A binder at this site faced a mixed chemical problem. The target, a chemotaxis protein from Pseudomonas, presented helices on which small alanines and threonines lay among exposed hydrophobic and charged side chains, with a polar loop alongside. A nanobody had to cover the nonpolar patches without leaving buried charges unpartnered.

The target sequence was: MTQKEQQLTELLTLTSRSITHMTAAMTALSFDLLRSNDPGVRSAGTRMISRLEAVSKELDQQWALISELTGVPEPTRADAVEEVQLHSAS

The starting nanobody was: DVQLQESGGGLVQAGGSLRLSCAASGSIDELFRIGWWRQAPGKEREFVARISISGTIHLADSVKGRFTISIDSAENTLALQMNRLKPEDTAVYYCFAFRTTQYWGQGTQVTVSS

Co-folded model of the target and the binder:
Amino acid sequence: MTQKEQQLTELLTLTSRSITHMTAAMTALSFDLLRSNDPGVRSAGTRMISRLEAVSKELDQQWALISELTGVPEPTRADAVEEVQLHSAS
Amino acid sequence: DVQLQESGGGLVQAGGSLRLSCAASGSIDELFRIGWWRQAPGKEREFVARISISGTIHLADSVKGRFTISIDSAENTLALQMNRLKPEDTAVYYCFAFRTTQYWGQGTQVTVSS
């Protein structure tokens, strides 16, 4: 594997990890919207959850392909996006 | 915060079955990911199975065809049905949830004797 291919693989993996974490956070927020006393806010939450379920399905497909191509599995750890200082100190 | 409590572990003969259960605080249907990991003595924690918010199921290759993962929305529990157990399945089994961060249960011991 060339250095360019390694760099592209790393970029793909990091990008997909970021999208995964953002989608998880948005999903949690959308369920919080369902607890609002405002019916308009609850409706927005419902619509957002429907879209996020579709995005999650696409992420599952994306990670299946990334895993096949690179051997890197979908992260289930919170540290996929970490401060550089924590990693450099080790 | 999500609190998780596993149950159903124990000692079983090779070829036998066990069903693990995980009770969650808050609605289990709201979790981005929910699933099972395991850790054998002296080894790193290993992925077993998960269900995504979309309903998509993923199983580790080592357990495909033997283990089934499911959600019981009425009971608000996650289940892992483990069939045709092998000594290699001996481990502490952890329930995990991913909402905004990851949460882990305390684990339940599964021991498979030959």

All structures and outcomes here are computed predictions, plausible but unverified by measurement. Residues are numbered sequentially along each chain, not by an antibody scheme. Each variant carried one binder substitution and was compared with the reference, the best design up to that point.

Take Phe32Gly, in CDR1, where the phenyl ring lay against the target's Thr20, Thr23, Ala24 and Ser56. It hurt predicted binding severely. No reliable pose emerged, probably because glycine left that surface uncovered and loosened the loop.

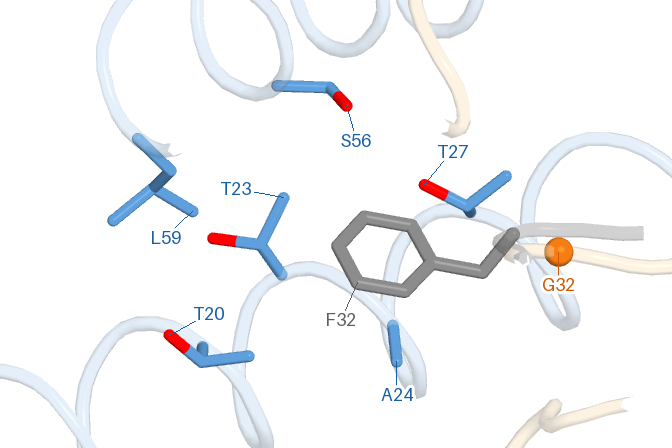
Phe32Gly overlaid on the earlier pose near target Thr23, Ala24 and Ser56, with the old side chain gray, the new residue orange and target residues blue. Each close-up shows one of several predicted models, with close polar atoms joined by dashes; only those that persist from model to model count as bonds in the text.

Gln102Glu altered a CDR3 residue resting on the target's Arg77. It was a predicted improvement and became the reference. The glutamate touched both Thr76 and Arg77; elsewhere, binder Phe32 gained target Thr27, while binder Arg33 lost its hydrogen bond to target Ser56. A negative charge plausibly suited the neighboring arginine, although no salt bridge was modelled.

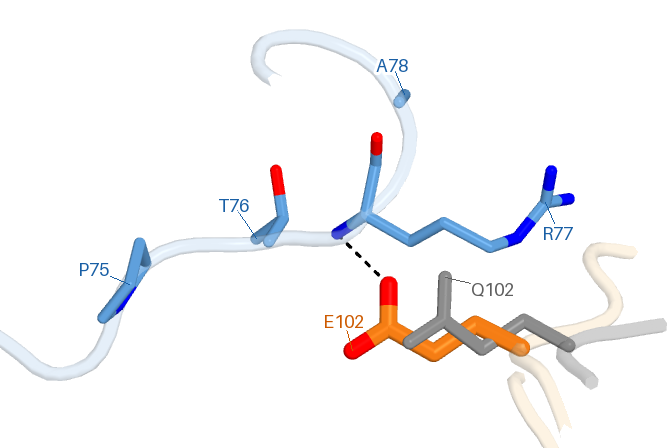
Gln102Glu beside target Thr76 and Arg77.

Ile53Asn replaced a CDR2 side chain that packed against the target's Phe31 and Glu53. It strongly disfavored binding in the prediction, leaving no dependable pose. A small polar amide was presumably a poor partner for the exposed aromatic ring.

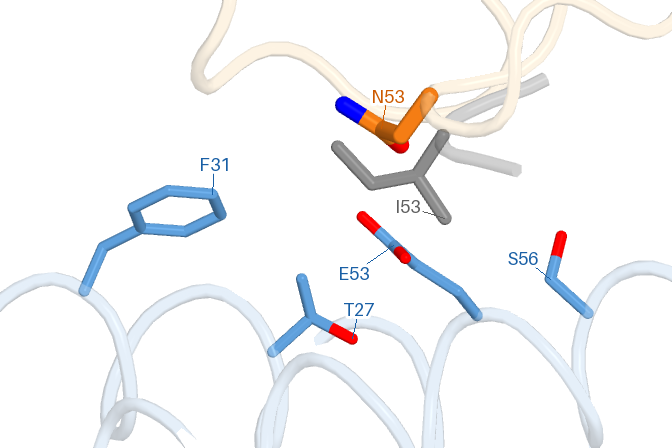
Ile53Asn overlaid on the earlier pose, with target Phe31 and Glu53.

Phe32Lys put a flexible cation where the ring now touched target Thr23, Ala24, Thr27 and Ser56. Following this substitution, predicted binding was greatly reduced. The complex could not be placed with confidence, and burying a charge among these neutral residues was likely costly.

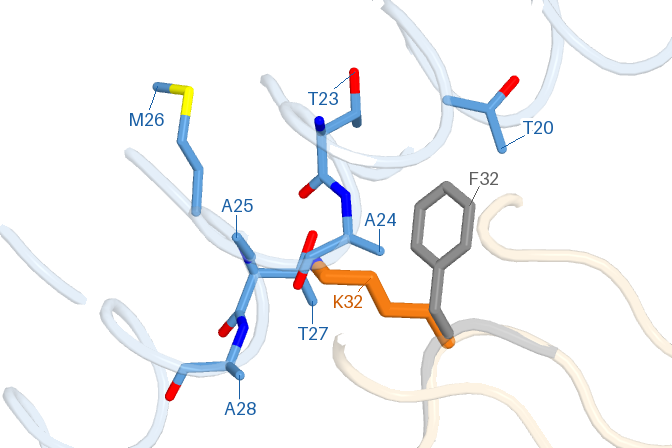
Phe32Lys overlaid on the earlier pose, with target Thr23, Ala24 and Thr27.

Phe98Arg changed a CDR3 ring lying on the target's Thr20, His21 and Ala24. The variant's modelled grip was far looser than before. Its pose was uncertain, perhaps because this patch offered no carboxylate to compensate the guanidinium group.

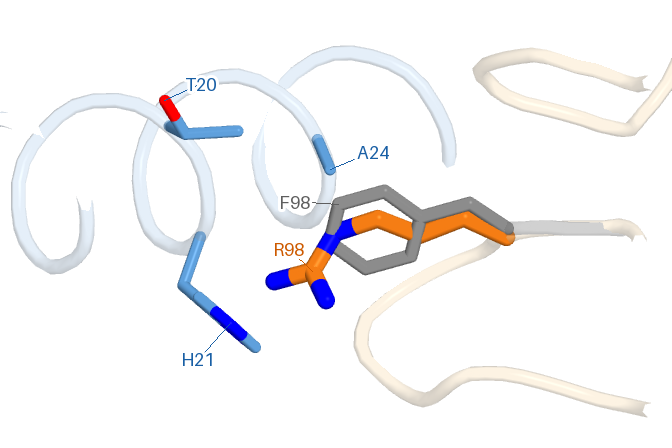
Phe98Arg overlaid on the earlier pose, with target Thr20, His21 and Ala24.

Arg33Leu removed a CDR1 charge that formed salt bridges with the target's Asp60 and Glu74. This variant was predicted to bind much less tightly than the reference. Leucine found no stable contact and the binder shifted, bringing its Ser54 against target Ser56. The arginine's ionic pairing had apparently helped hold the orientation.

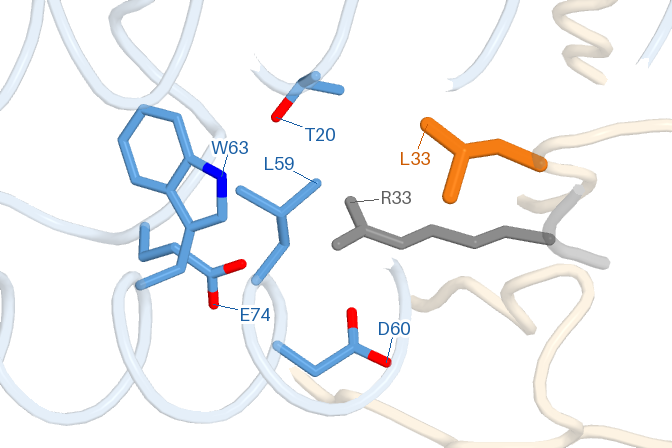
Arg33Leu with target Leu59, Asp60 and Glu74.

Consider Ile53Gln, which offered a longer amide in place of the isoleucine on target Phe31 and Glu53. It badly hurt predicted binding, and no trustworthy pose resulted. Extra reach did not help, suggesting that this position needed a nonpolar surface.

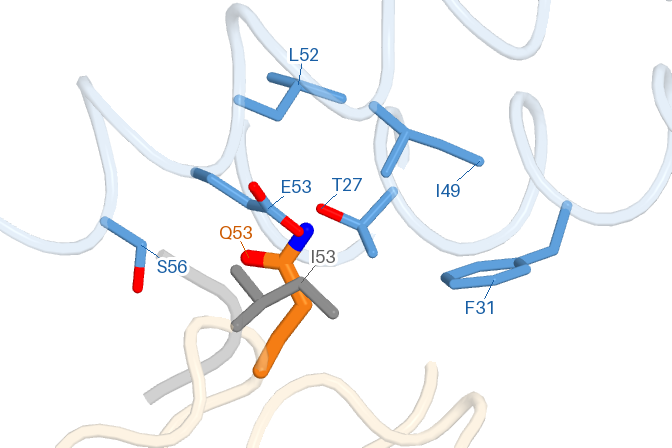
Ile53Gln overlaid near target Phe31, Leu52 and Glu53.

Ser52Val exchanged a CDR2 hydroxyl that hydrogen bonded to the target's Asp60. Introduced into this binder, it was a major predicted setback. The model settled on no convincing arrangement. Valine could not donate that bond, and its branching may have crowded the carboxylate.

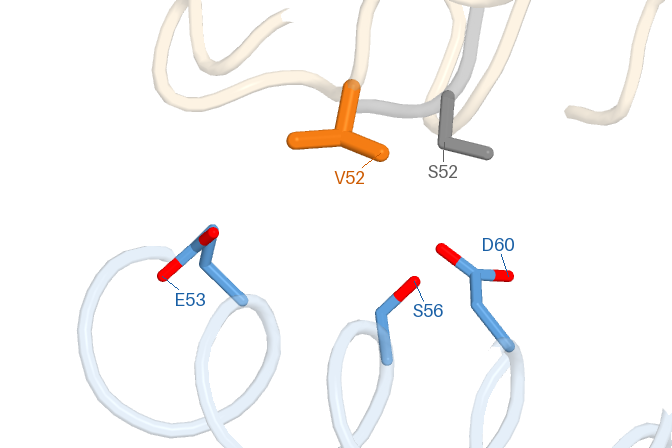
Ser52Val with target Ser56 and Asp60.

Phe98Leu placed a smaller aliphatic side chain where the ring covered target Thr20, His21 and Ala24. It favored binding in the prediction, and the reference now carried Gln102Glu + Phe98Leu. Leucine kept only His21 and Ala24, but binder Phe32 reached target Leu59 and binder Arg99 met target Ala28. The binder's Arg33 regained its hydrogen bond to target Ser56 while losing its salt bridge to Glu74. Trimming bulk while staying hydrophobic may have let the neighboring residues seat more closely.

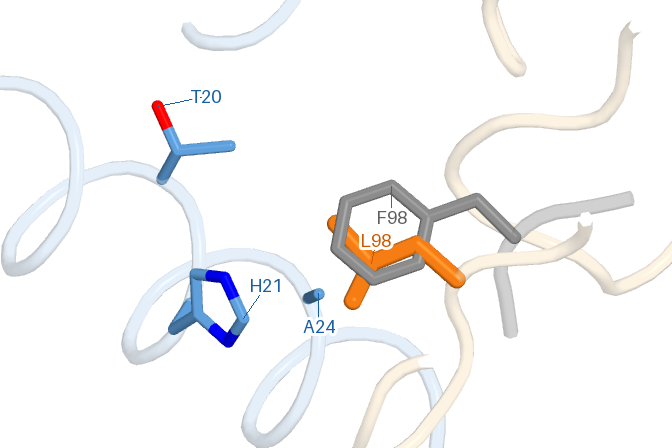
Phe98Leu with target Thr20, His21 and Ala24.

Phe96Asn changed the ring at the base of CDR3, which leaned on the target's Thr76. Following the substitution, computed binding was reduced. Asparagine made no lasting contact, and other links disappeared: binder Phe32 to target Leu59, binder Arg33 to target Ser56, and binder Glu102's packing on target His21. The ring therefore seemed to brace more than its own patch.

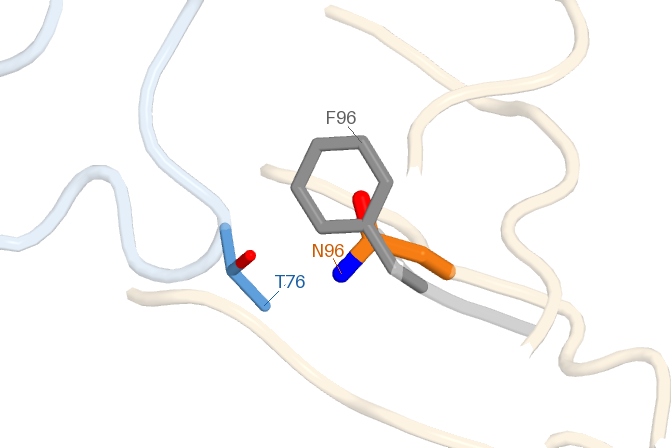
Phe96Asn beside target Thr76.

Arg33His substituted an imidazole for the arginine, now bonded to target Ser56 and paired with Asp60. The predicted grip was much looser, with no well-defined pose. Histidine, shorter and mostly neutral, probably could not maintain the salt bridge.

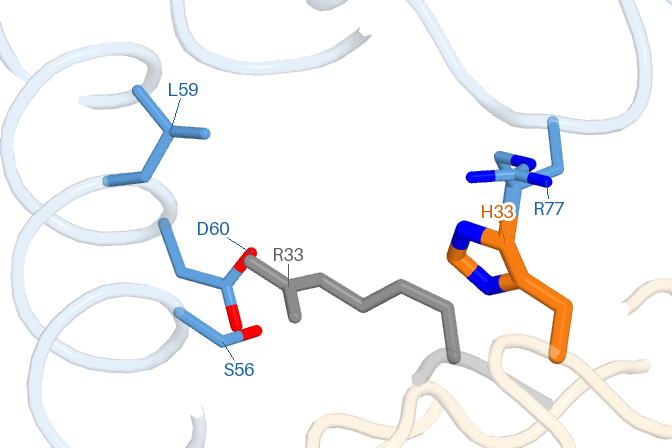
Arg33His with target Ser56, Leu59 and Asp60.

Phe32Tyr added a hydroxyl to the ring that by now contacted target Thr20, Thr23, Ala24, Thr27, Ser56 and Leu59. The variant was expected to bind far less tightly than the reference. Tyrosine lost Thr20 and Leu59, and binder Arg33 traded its bond to target Ser56 for a salt bridge with Glu74. Binder Trp104 also picked up target Thr76. These gains did not compensate, and I suspect the recess between the helices poorly accommodated a polar tip.

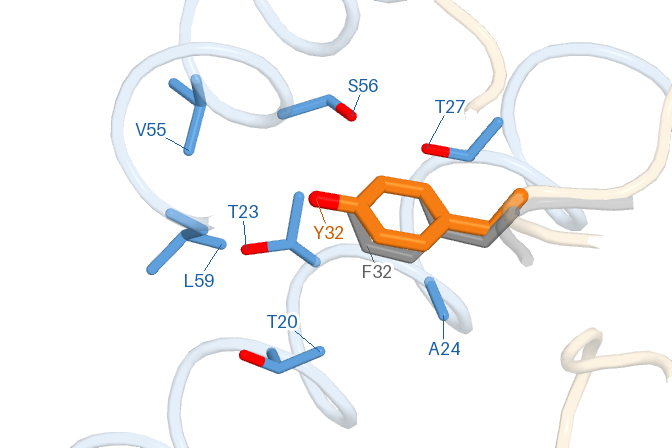
Phe32Tyr among target Thr20, Thr23, Ala24, Thr27, Ser56 and Leu59.

Take Glu30Leu, at a CDR1 position that both packed on the target's Phe31 and formed a salt bridge with its Arg35. It hurt modelled binding considerably. Leucine preserved the packing but not the ion pair, while binder Phe32 lost target Leu59 and binder Arg33 lost target Ser56. The charge seemed to matter more than added hydrophobicity.

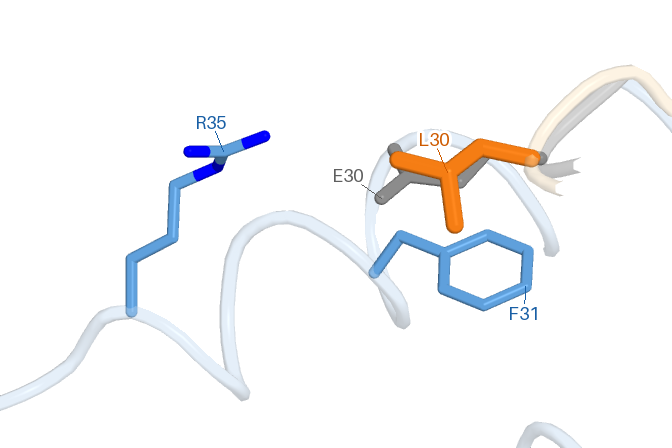
Glu30Leu with target Phe31 and Arg35.

Arg33Asn put a short amide in place of the arginine engaging target Ser56 and Asp60. It was a large setback for predicted binding and gave no credible pose. Together with leucine and histidine, it suggested that the position required length and positive charge, beyond mere polarity.

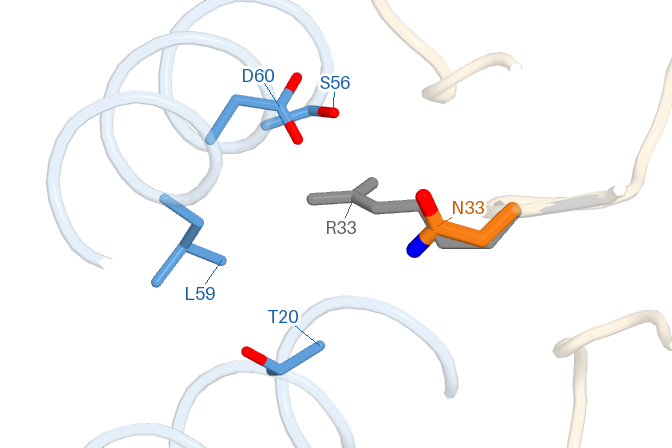
Arg33Asn overlaid on the earlier pose, with target Ser56 and Asp60.

Ser54Arg lengthened a CDR2 residue that sat against the target's Lys57. It disfavored binding in the prediction. The arginine did pack on target Ile49 and Glu53, hydrogen bond to Ser50 and form a salt bridge with Glu53, while binder Ile53 gained target Leu52 and binder Thr56 gained target Lys57. However, the binder's Ser52, Ile53 and Phe32 let go of the target's Asp60, Phe31 and Leu59, respectively. The new contacts were apparently bought with more valuable ones.

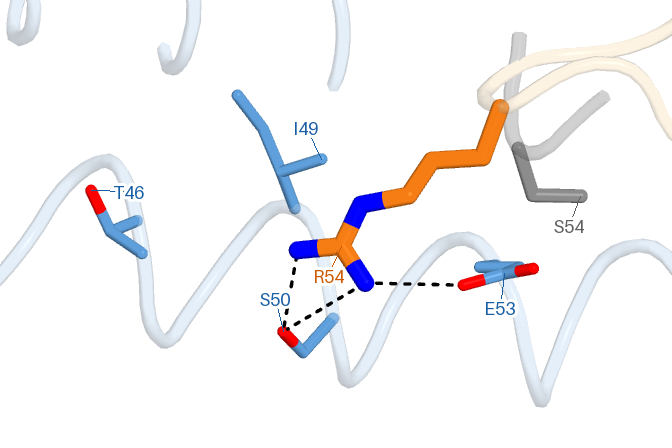
Ser54Arg with target Ile49, Ser50 and Glu53, the old binder overlaid on the new pose.

Phe32Ile tested an aliphatic replacement for the ring spanning the target's surface from Thr20 and Thr27 across to Ser56 and Leu59. Predicted binding was sharply reduced, and the pose was unresolved. Hydrophobicity alone seemed insufficient without the ring's flat shape and reach.

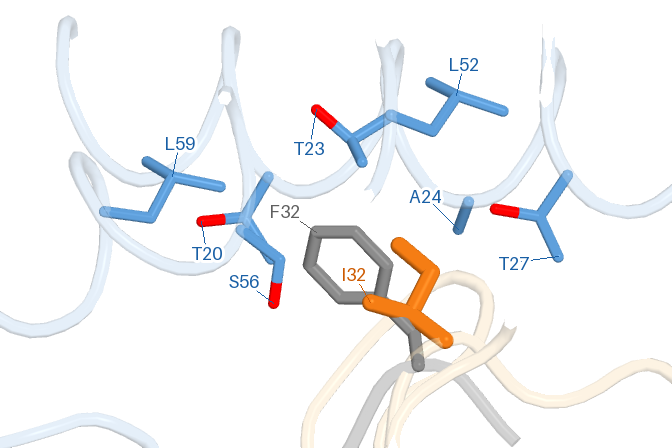
Phe32Ile with target Thr23, Ala24, Thr27, Ser56 and Leu59.

Phe32Val brought a still smaller branched side chain to those same target contacts. Its computed grip was far looser than the reference's. Again no secure pose appeared, consistent with valine being too short to bridge the helices.

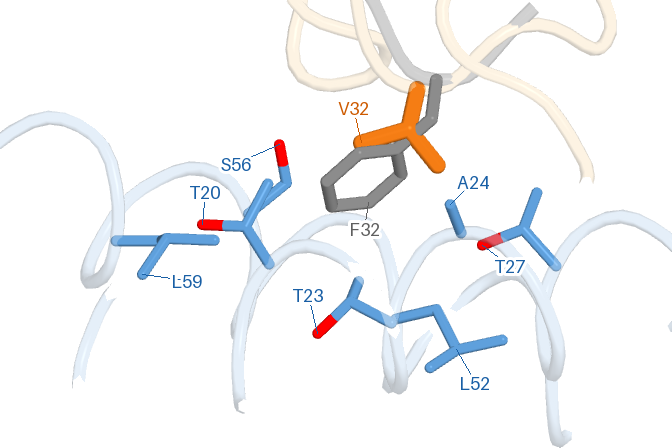
Phe32Val with target Thr23, Ala24, Thr27, Ser56 and Leu59.

Leu98Thr shortened the side chain packed on target His21 and Ala24 and added a hydroxyl. The variant was predicted to bind much less tightly, and its placement was unreliable. Since arginine had also fared poorly here, the patch probably called for a nonpolar side chain of moderate size.

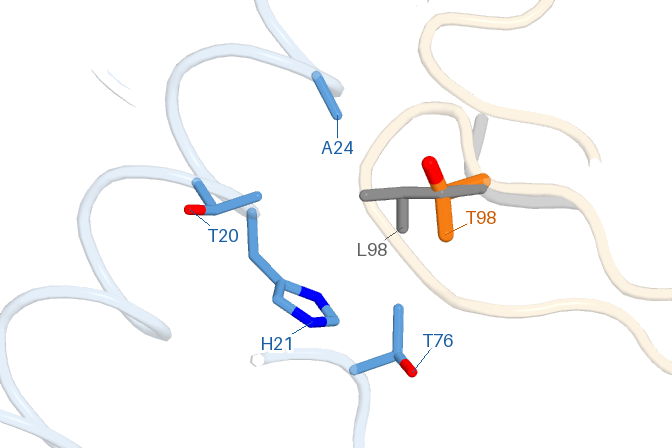
Leu98Thr overlaid on the earlier pose, with target His21 and Ala24.

The best design overall was Gln102Glu + Phe98Leu, predicted to bind far better than the start through a confidently modelled interface.

Its sequence was: DVQLQESGGGLVQAGGSLRLSCAASGSIDELFRIGWWRQAPGKEREFVARISISGTIHLADSVKGRFTISIDSAENTLALQMNRLKPEDTAVYYCFALRTTEYWGQGTQVTVSS

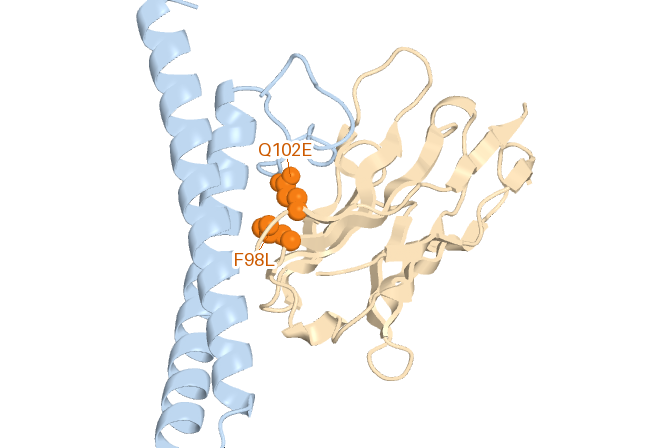
The whole final complex, with the target pale blue, the binder pale orange and the substituted side chains as orange spheres.

The predictions favored a hydrophobic center flanked by matched charges. At the center, binder position 32 needed phenylalanine, spanning target Thr20, Thr23, Ala24, Thr27, Ser56 and Leu59; every smaller, charged or hydroxylated replacement tried fared much worse. Around it, the binder did best with isoleucine at 53 on target Phe31, leucine at 98 on target His21 and Ala24, and phenylalanine at 96 on target Thr76.

Among the polar contacts, the target's Asp60 was best served by the binder's long, cationic Arg33 and small hydrogen-bond donor Ser52, and its Arg35 by an acid at binder position 30. Glutamate was preferred at binder position 102, where it ultimately hydrogen bonded to target His21 and the Arg77 backbone. The binder's Arg50 paired with target Asp60 and Glu74, and its Arg99 with target Asp32, though neither was varied. The predictions argued against placing polar groups on the hydrophobic patches, removing paired charges, and adding a long side chain at binder position 54 at the expense of its neighbors' contacts.